Student: The target is a carboxypeptidase regulatory-like domain-containing protein from Planctomycetaceae: MSIRREILLWSTVLLLPLAVGCGGTSDQPELGEVTGVVTLDGEPLADARVVFSPVEGGQSSEATTDAQGKYALVYRGEQMGAKIGEHKVFVSTFEEAVLDDFGKPTGGREELVPEQYNRSSTLTVEVKPGDNEIPLDLNS

The starting binder is a nanobody, numbered sequentially along its chain: EVQLQASGGGLVQAGGSLRLSCAASRSNIAFYRFGWYRQAPGKQRELVASITSFGRTYYPDSVKGRFAISRDNAENTVYLQMNSLKPEDTAVYYCNTGAYWSPEFWGQGTQVTVSS

Computed backbone of the complex, before any changes:
């Protein structure tokens, strides 16, 4: 084996410790990717907040539905998905108004989702390894 | 029931900065609005920052441009970054939270003291 090739491999060997160092992130949870569509009474529900809260505790994942009611959960920053396991699910369209410079409320959005899917949520789902497509078919 | 713990206060020189934290437990905060309030001795408690569940913010003129509220729903925590601090910012700082379906919950205060 040529010594010149091993000199170049010394830099490559340093990359091997970085690959082994990936085991140093074993404390990060395994995530399943989660997408789906939210409907209310059969109609796509746009601009809704969706939260998956792990039943065993720990960090939740969330999304806001698009104009077609589609969502894709975010765990943290640009990390997509949710922790593997059972989640309690919350859906809400509510947003509180804020005061403008004159003390007048502006903005805000009404709650369209029954409390059984947010304040009093009983909705649970399981997130599995890999890709999860989880429709949320809500009824008023 | 949401439980709140405010922290990060301390003694700082005028012109300095502090970052307060409001850690929530027993519930996720995704649907909750948050506010930071302060109370100086002999004064009424006053709002200094608020943030909606969607991240819209409000500041009174006394702190606008110097204070910034932010939220990290993944960490179940809300922050108050306080810059360009003045002696008149000296107070006990409190965080509170609520949603349209729940009453307000308050954390214990954290003391901020700004020396001239």
């Amino acid at each position: 084996m040529s010594i010149r090739r091993e000199i170049l491999l010394w830099s490559t060997v340093l990359l091997l410790p970085l690959a082994v160092g990936c085991g140093g992130t074993s404390d990060q949870p395994e995530l399943g990717e989660v997408t789906g569509v939210v409907t209310l009474d059969g109609e796509p529900l746009a601009d809704a907040r969706v939260v998956f809260s792990p039943v065993e505790g720990g960090q939740s994942s969330e999304a806001t539905t698009d104009a077609q009611g589609k969502y894709a959960l975010v765990y943290r920053g640009e990390q997509m998905g949710a922790k593997i396991g059972e989640h309690k699910v919350f859906v809400s369209t509510f947003e509180e108004a804020v005061l403008d410079d004159f003390g007048k409320p502006t903005g805000g959005r009404e709650e369209l989702v029954p409390e059984q899917y947010n304040r009093s949520s009983t909705l649970t789902v399981e997130v599995k390894p890999g890709d999860n497509e989880i429709p949320l078919d809500l009824n008023s | 029931e949401v439980q709140l713990q405010a922290s990060g206060g301390g003694l700082v020189q005028a012109g300095g900065s502090l970052r307060l934290s409001c850690a929530a437990s027993r519930s996720n905060i995704a649907f909750y609005r948050f506010g930071w309030y302060r109370q100086a001795p002999g004064k009424q408690r006053e709002l200094v920052a608020s943030i909606t569940s969607f991240g819209r913010t409000y500041y009174p003129d006394s702190v606008k441009g110097r204070f910034a509220i932010s939220r990290d729903n993944a960490e179940n925590t809300v922050y108050l970054q306080m810059n360009s601090l003045k002696p008149e910012d000296t107070a006990v700082y409190y965080c509170n939270t609520g949603a349209y379906w729940s009453p307000e919950f308050w954390g214990q205060g954290t003391q901020v003291t700004v020396s001239s």

Tutor: All binding outcomes here are predictions drawn from computed structures of the complex, with nothing measured.

Student: Would the R56Y edit in CDR2 make binding weaker or stronger than in the starting design?

Tutor: Much weaker, by prediction. The binder's Arg56 forms a salt bridge with target Glu95, hydrogen-bonds to the Glu96 backbone and rests against Val98. With tyrosine, no reliable binding arrangement emerges. Losing a positive charge beside this acidic loop is a plausible cause.

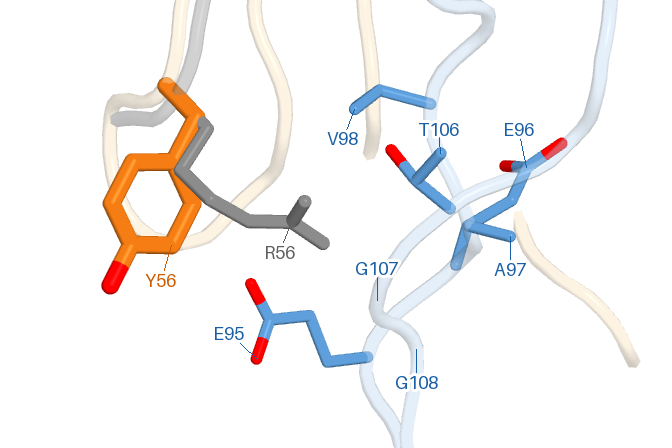
R56Y near target Glu95, Glu96 and Val98, with the old side chain gray, the new one orange and target residues blue. Here and below, any dashes link polar atoms that lie close in one sampled model; some don't hold up in repeat predictions, and the text doesn't count them.

Student: Does T52R, also in CDR2, make the nanobody bind less or more avidly?

Tutor: Far less avidly, the predictions say. The binder's Thr52 hydrogen-bonds to target Glu95, while the arginine design cannot be placed with confidence. Arginine's charge should suit a glutamate, so its size may be the problem.

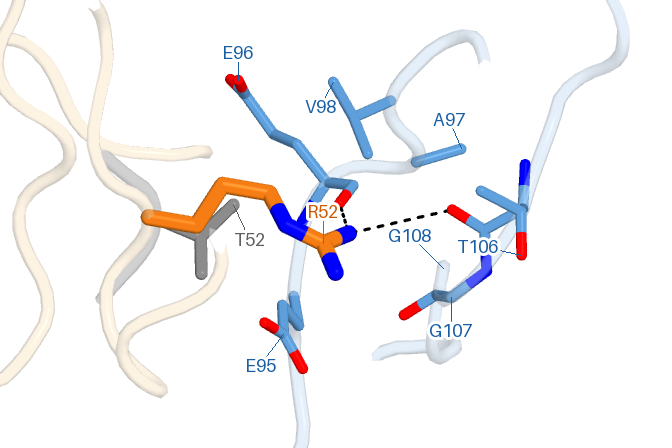
T52R beside target Glu95, Glu96 and Val98.

Student: I wonder whether W101F in CDR3 makes this a weaker binder.

Tutor: Yes, it is predicted to be much weaker, so the starting design stays. The binder's Trp101 lies against target Asn118 and Arg119, and phenylalanine leaves the complex uncertain. Its smaller ring may cover too little of that loop.

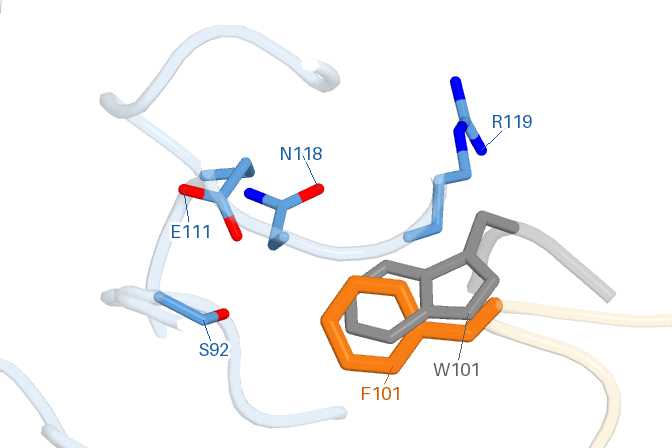
W101F next to target Asn118 and Arg119.

Student: Would T52N be a gain or a loss for binding?

Tutor: A predicted gain, and this becomes the best design so far. The binder's Asn52 keeps threonine's hydrogen bond to target Glu95, adds one to the Glu96 backbone, and touches Glu96 and Val98. The amide seems to reach a second partner while staying compact.

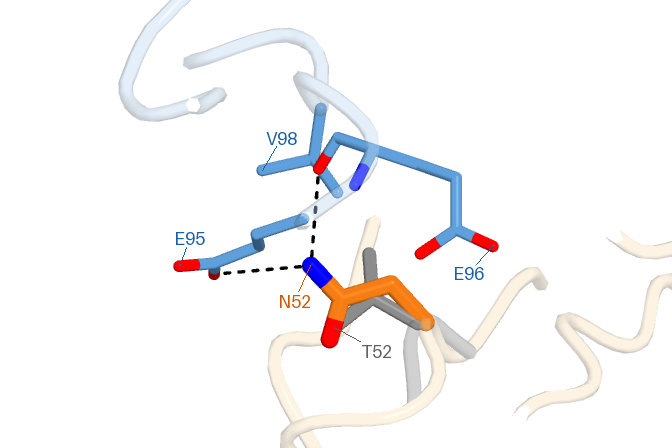
T52N with target Glu95, Glu96 and Val98.

Student: Starting from that design, would N52Y bind more weakly or more strongly?

Tutor: Far more weakly in the model, so Asn52 stays. Tyrosine still touches target Glu96 and Val98, but both hydrogen bonds disappear. Together with the arginine result, this suggests that the position suits a small polar side chain.

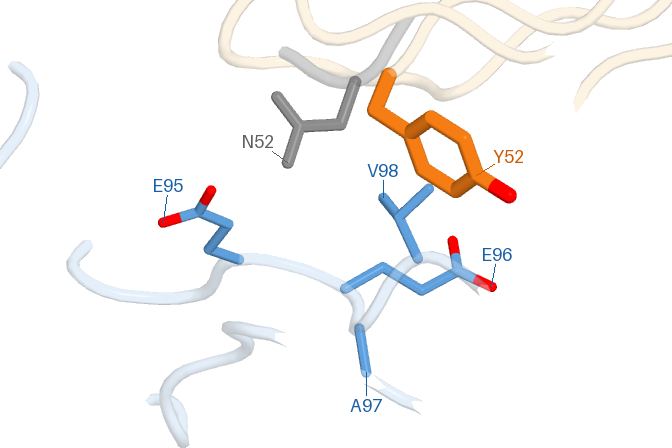
N52Y alongside target Glu95, Glu96 and Val98.

Student: With N28K in CDR1 plus S53G and F54Q in CDR2, is binding less or more avid than in the best design so far?

Tutor: Much less avid, as computed. Beforehand, binder Asn28 grazes target Ser53 and Ser60. The binder's own Ser53 hydrogen-bonds to target Glu96 and, through its backbone, Arg49, while binder Phe54 leans on target Arg49 and Glu95. The edited design has no dependable placement, and no single edit can be blamed.

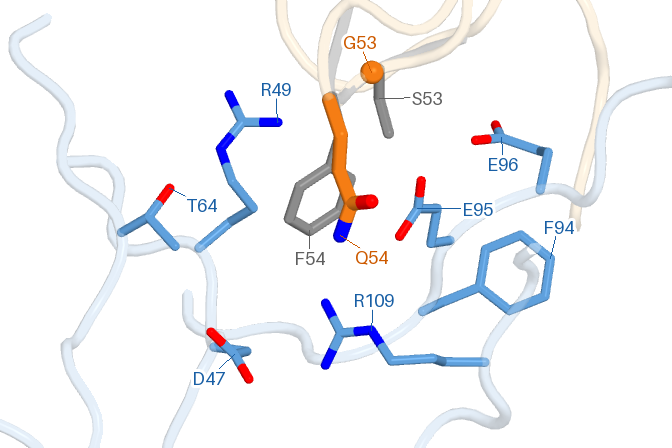
F54Q and S53G laid onto the earlier design's pose, near target Arg49, Glu95 and Glu96.

Student: Does combining S27D in CDR1, F54W in CDR2 and G98R in CDR3 make a weaker binder?

Tutor: No, a stronger one is predicted, and all three edits carry forward. The binder's Trp54 keeps phenylalanine's contacts with target Arg49 and Glu95, also reaches Asp47, Thr64 and Arg109, and hydrogen-bonds to the Phe94 backbone. Binder position 27 has no lasting contact before or after. Binder Gly98 brushes target Glu96, whereas Arg98 has no steady partner. Tryptophan's broader ring and its NH donor could explain the gain, but no design isolates that edit.

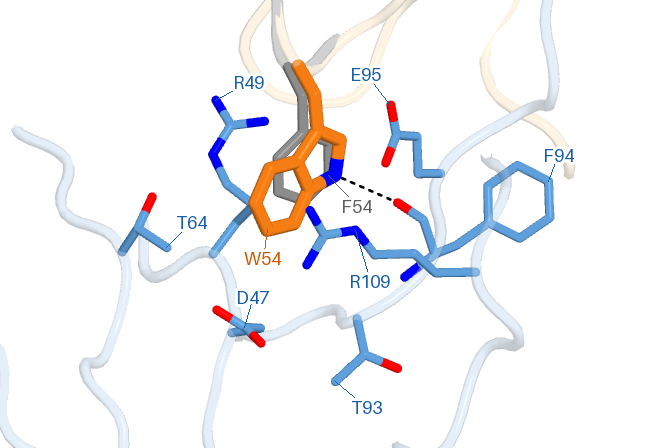
F54W among target Asp47, Arg49, Thr64, Phe94, Glu95 and Arg109.

Student: On this new background, would R56Y be a gain or a loss?

Tutor: Again a large predicted loss. Here the binder's Arg56 pairs with target Glu95 and touches Val98, and tyrosine again yields no convincing complex. Seeing this on two backgrounds supports the idea that the salt bridge matters.

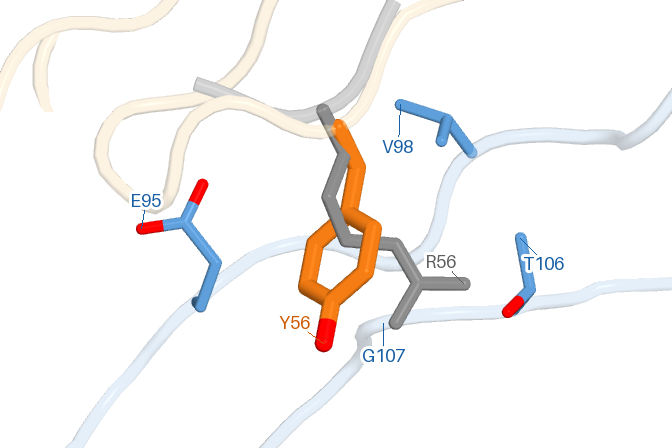
R56Y close to target Glu95 and Val98.

Student: Would N28D and F31R in CDR1, with Y100F in CDR3, weaken or strengthen binding?

Tutor: They are expected to weaken it greatly. In the best design so far, Phe31 nestles against target Arg49, Val51, Phe90 and Ser92. Binder Asn28 skims target Val51, Ser53, Ser60 and Phe90, and binder Tyr100 contacts target Phe94 and Glu111, hydrogen-bonding to the latter. The new contacts cannot be modeled reliably. Charges may sit poorly by the nonpolar Val51 and Phe90, though this design cannot separate the three edits.

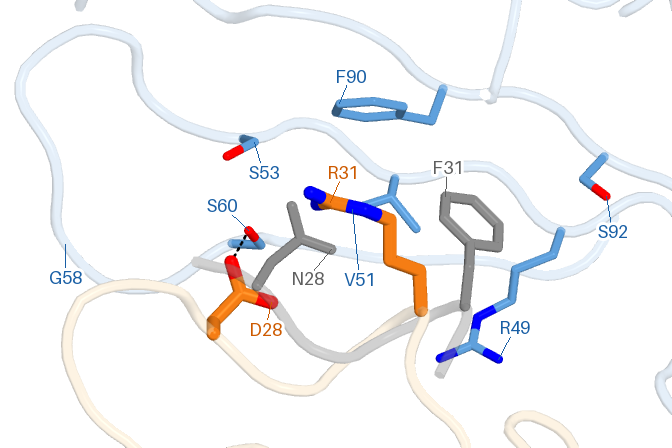
F31R and N28D near target Arg49, Val51, Ser53 and Phe90.

Student: Does F31T alone bind less or more avidly than the best design so far?

Tutor: Far less avidly, by prediction. Of phenylalanine's four target partners, threonine keeps only Phe90. Elsewhere, binder Trp101 gains contact with target Phe90, and binder Ala74 loses target Gln59. Threonine is probably too small to cover the patch.

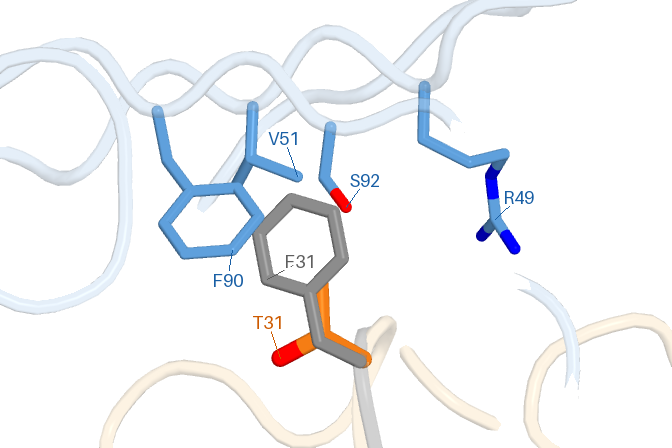
F31T with target Arg49, Val51, Phe90 and Ser92.

Student: I wonder whether Y100F by itself weakens the binder.

Tutor: Predicted binding is about equivalent, so the best design so far keeps Tyr100. Phenylalanine preserves the packing against target Phe94 and Glu111 but lacks the hydroxyl that bonds to Glu111. That hydrogen bond apparently adds little.

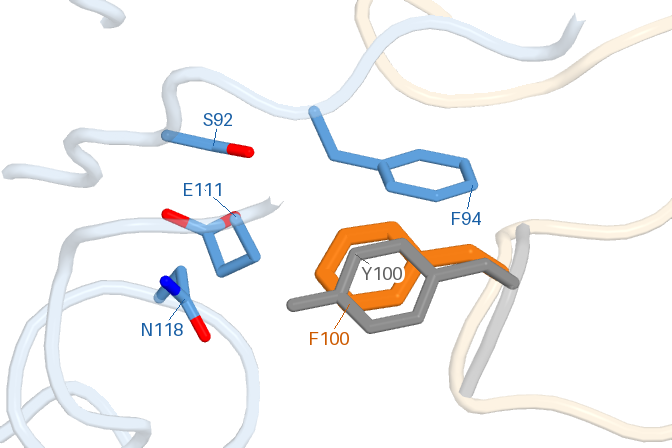
Y100F beside target Phe94 and Glu111.

Student: Would N28L be a gain or a loss?

Tutor: A loss in the predictions. Leucine trades asparagine's faint touches on target Val51, Ser53, Ser60 and Phe90 for firmer contact with Phe90 alone. The contacts do not clearly explain why that is worse.

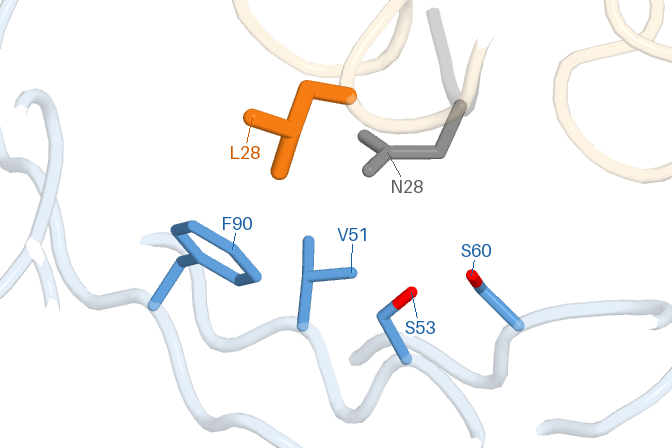
N28L near target Val51, Ser53, Ser60 and Phe90.

Student: Would F31V bind more weakly or more strongly than the best design so far?

Tutor: Much more weakly, as modeled. Valine holds none of phenylalanine's target contacts steadily, and a new hydrogen bond from binder Asn28 to target Ser53 does not compensate. Being nonpolar seems insufficient without the ring's reach.

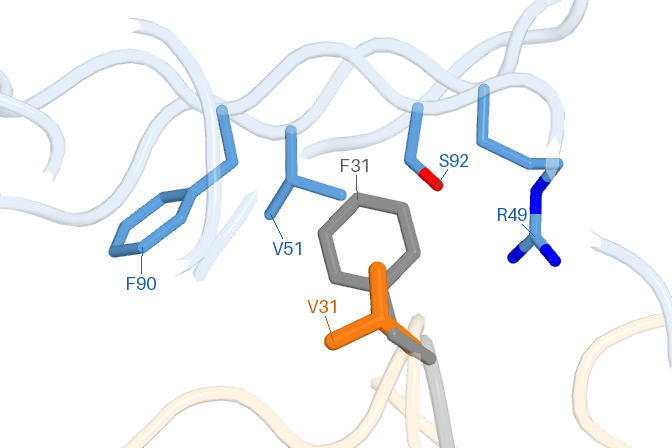
F31V alongside target Arg49, Val51, Phe90 and Ser92.

Student: What about F31A with W54L and Y58F in CDR2: less avid or more?

Tutor: Far less avid is the prediction, with no trustworthy pose. The edits remove the binder's Phe31 and Trp54 rings, both of which contact target Arg49, and the hydroxyl of binder Tyr58, a residue that rests on target Leu99. Lost aromatic surface is a likely cause, but each edit's share is unknown.

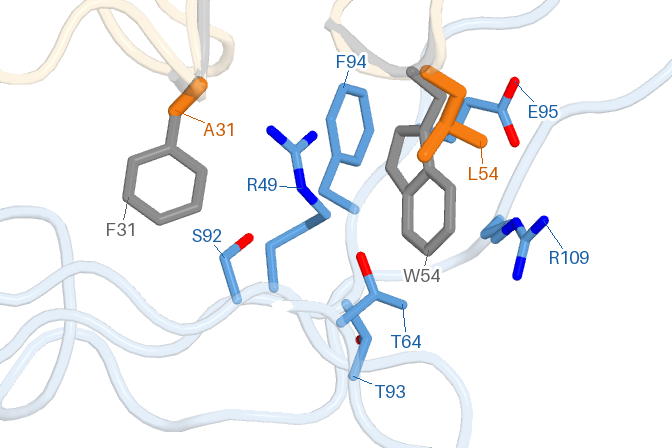
W54L and F31A laid onto the earlier design's pose, near target Arg49, Ser92, Phe94 and Glu95.

Student: Does F31H make a weaker binder?

Tutor: Yes, a much weaker one in the model. Histidine retains only target Phe90, and binder Ala74 loses a contact with target Arg76. A smaller, more polar ring appears unable to stand in for phenylalanine.

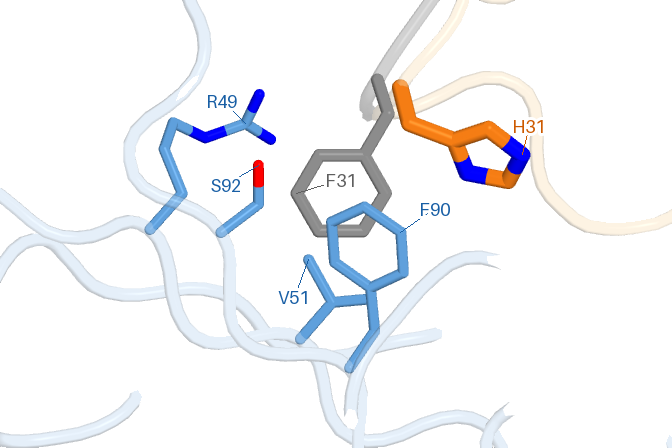
F31H next to target Arg49, Val51, Phe90 and Ser92.

Student: Would N28F be a gain or a loss for binding?

Tutor: A predicted gain, and the edit is kept. Where asparagine only skims the surface, binder Phe28 settles against target Val51, Ser53 and Phe90. The backbone of binder Asp27 now hydrogen-bonds to target Ser60, and binder Phe31 also reaches target Val91, while binder Tyr100 loses its hydrogen bond to target Glu111. Since leucine fares worse here, the broad, flat ring probably matters more than nonpolar character alone.

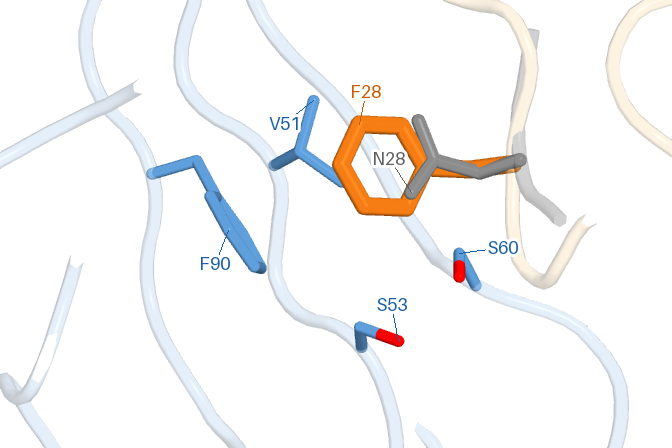
N28F with target Val51, Ser53, Ser60 and Phe90.

Student: Which design is best overall?

Tutor: The one carrying S27D, N28F, T52N, F54W and G98R. Its interface is modeled with confidence, and it is predicted to bind far better than the start: EVQLQASGGGLVQAGGSLRLSCAASRDFIAFYRFGWYRQAPGKQRELVASINSWGRTYYPDSVKGRFAISRDNAENTVYLQMNSLKPEDTAVYYCNTRAYWSPEFWGQGTQVTVSS

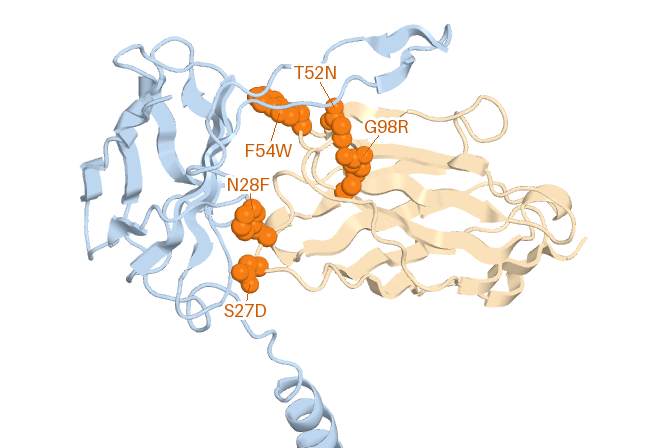
The whole final complex, with the target pale blue, the binder pale orange and side chains that differ from the start as orange spheres.

Student: What does this target want from a binder?

Tutor: The predictions favor broad aromatic side chains against the target's strands: phenylalanines at binder positions 28 and 31 over target Val51 and Phe90, and probably tryptophan at 54 by target Arg49, though that edit is seen only in combination. At target Glu95 and Glu96, they favor a compact hydrogen-bonding asparagine at binder position 52 and arginine at 56. In CDR3, they favor Trp101 against target Asn118 and Arg119, while position 100 accepts tyrosine or phenylalanine.

The model also shows salt bridges from binder Arg33, Lys64 and Glu75 to target Glu96, Asp101 and Arg76, respectively, though no edit tests them. The predictions argue against smaller or more polar residues at binder position 31, bulky ones at 52, leucine at 28, tyrosine at 56 and phenylalanine at 101.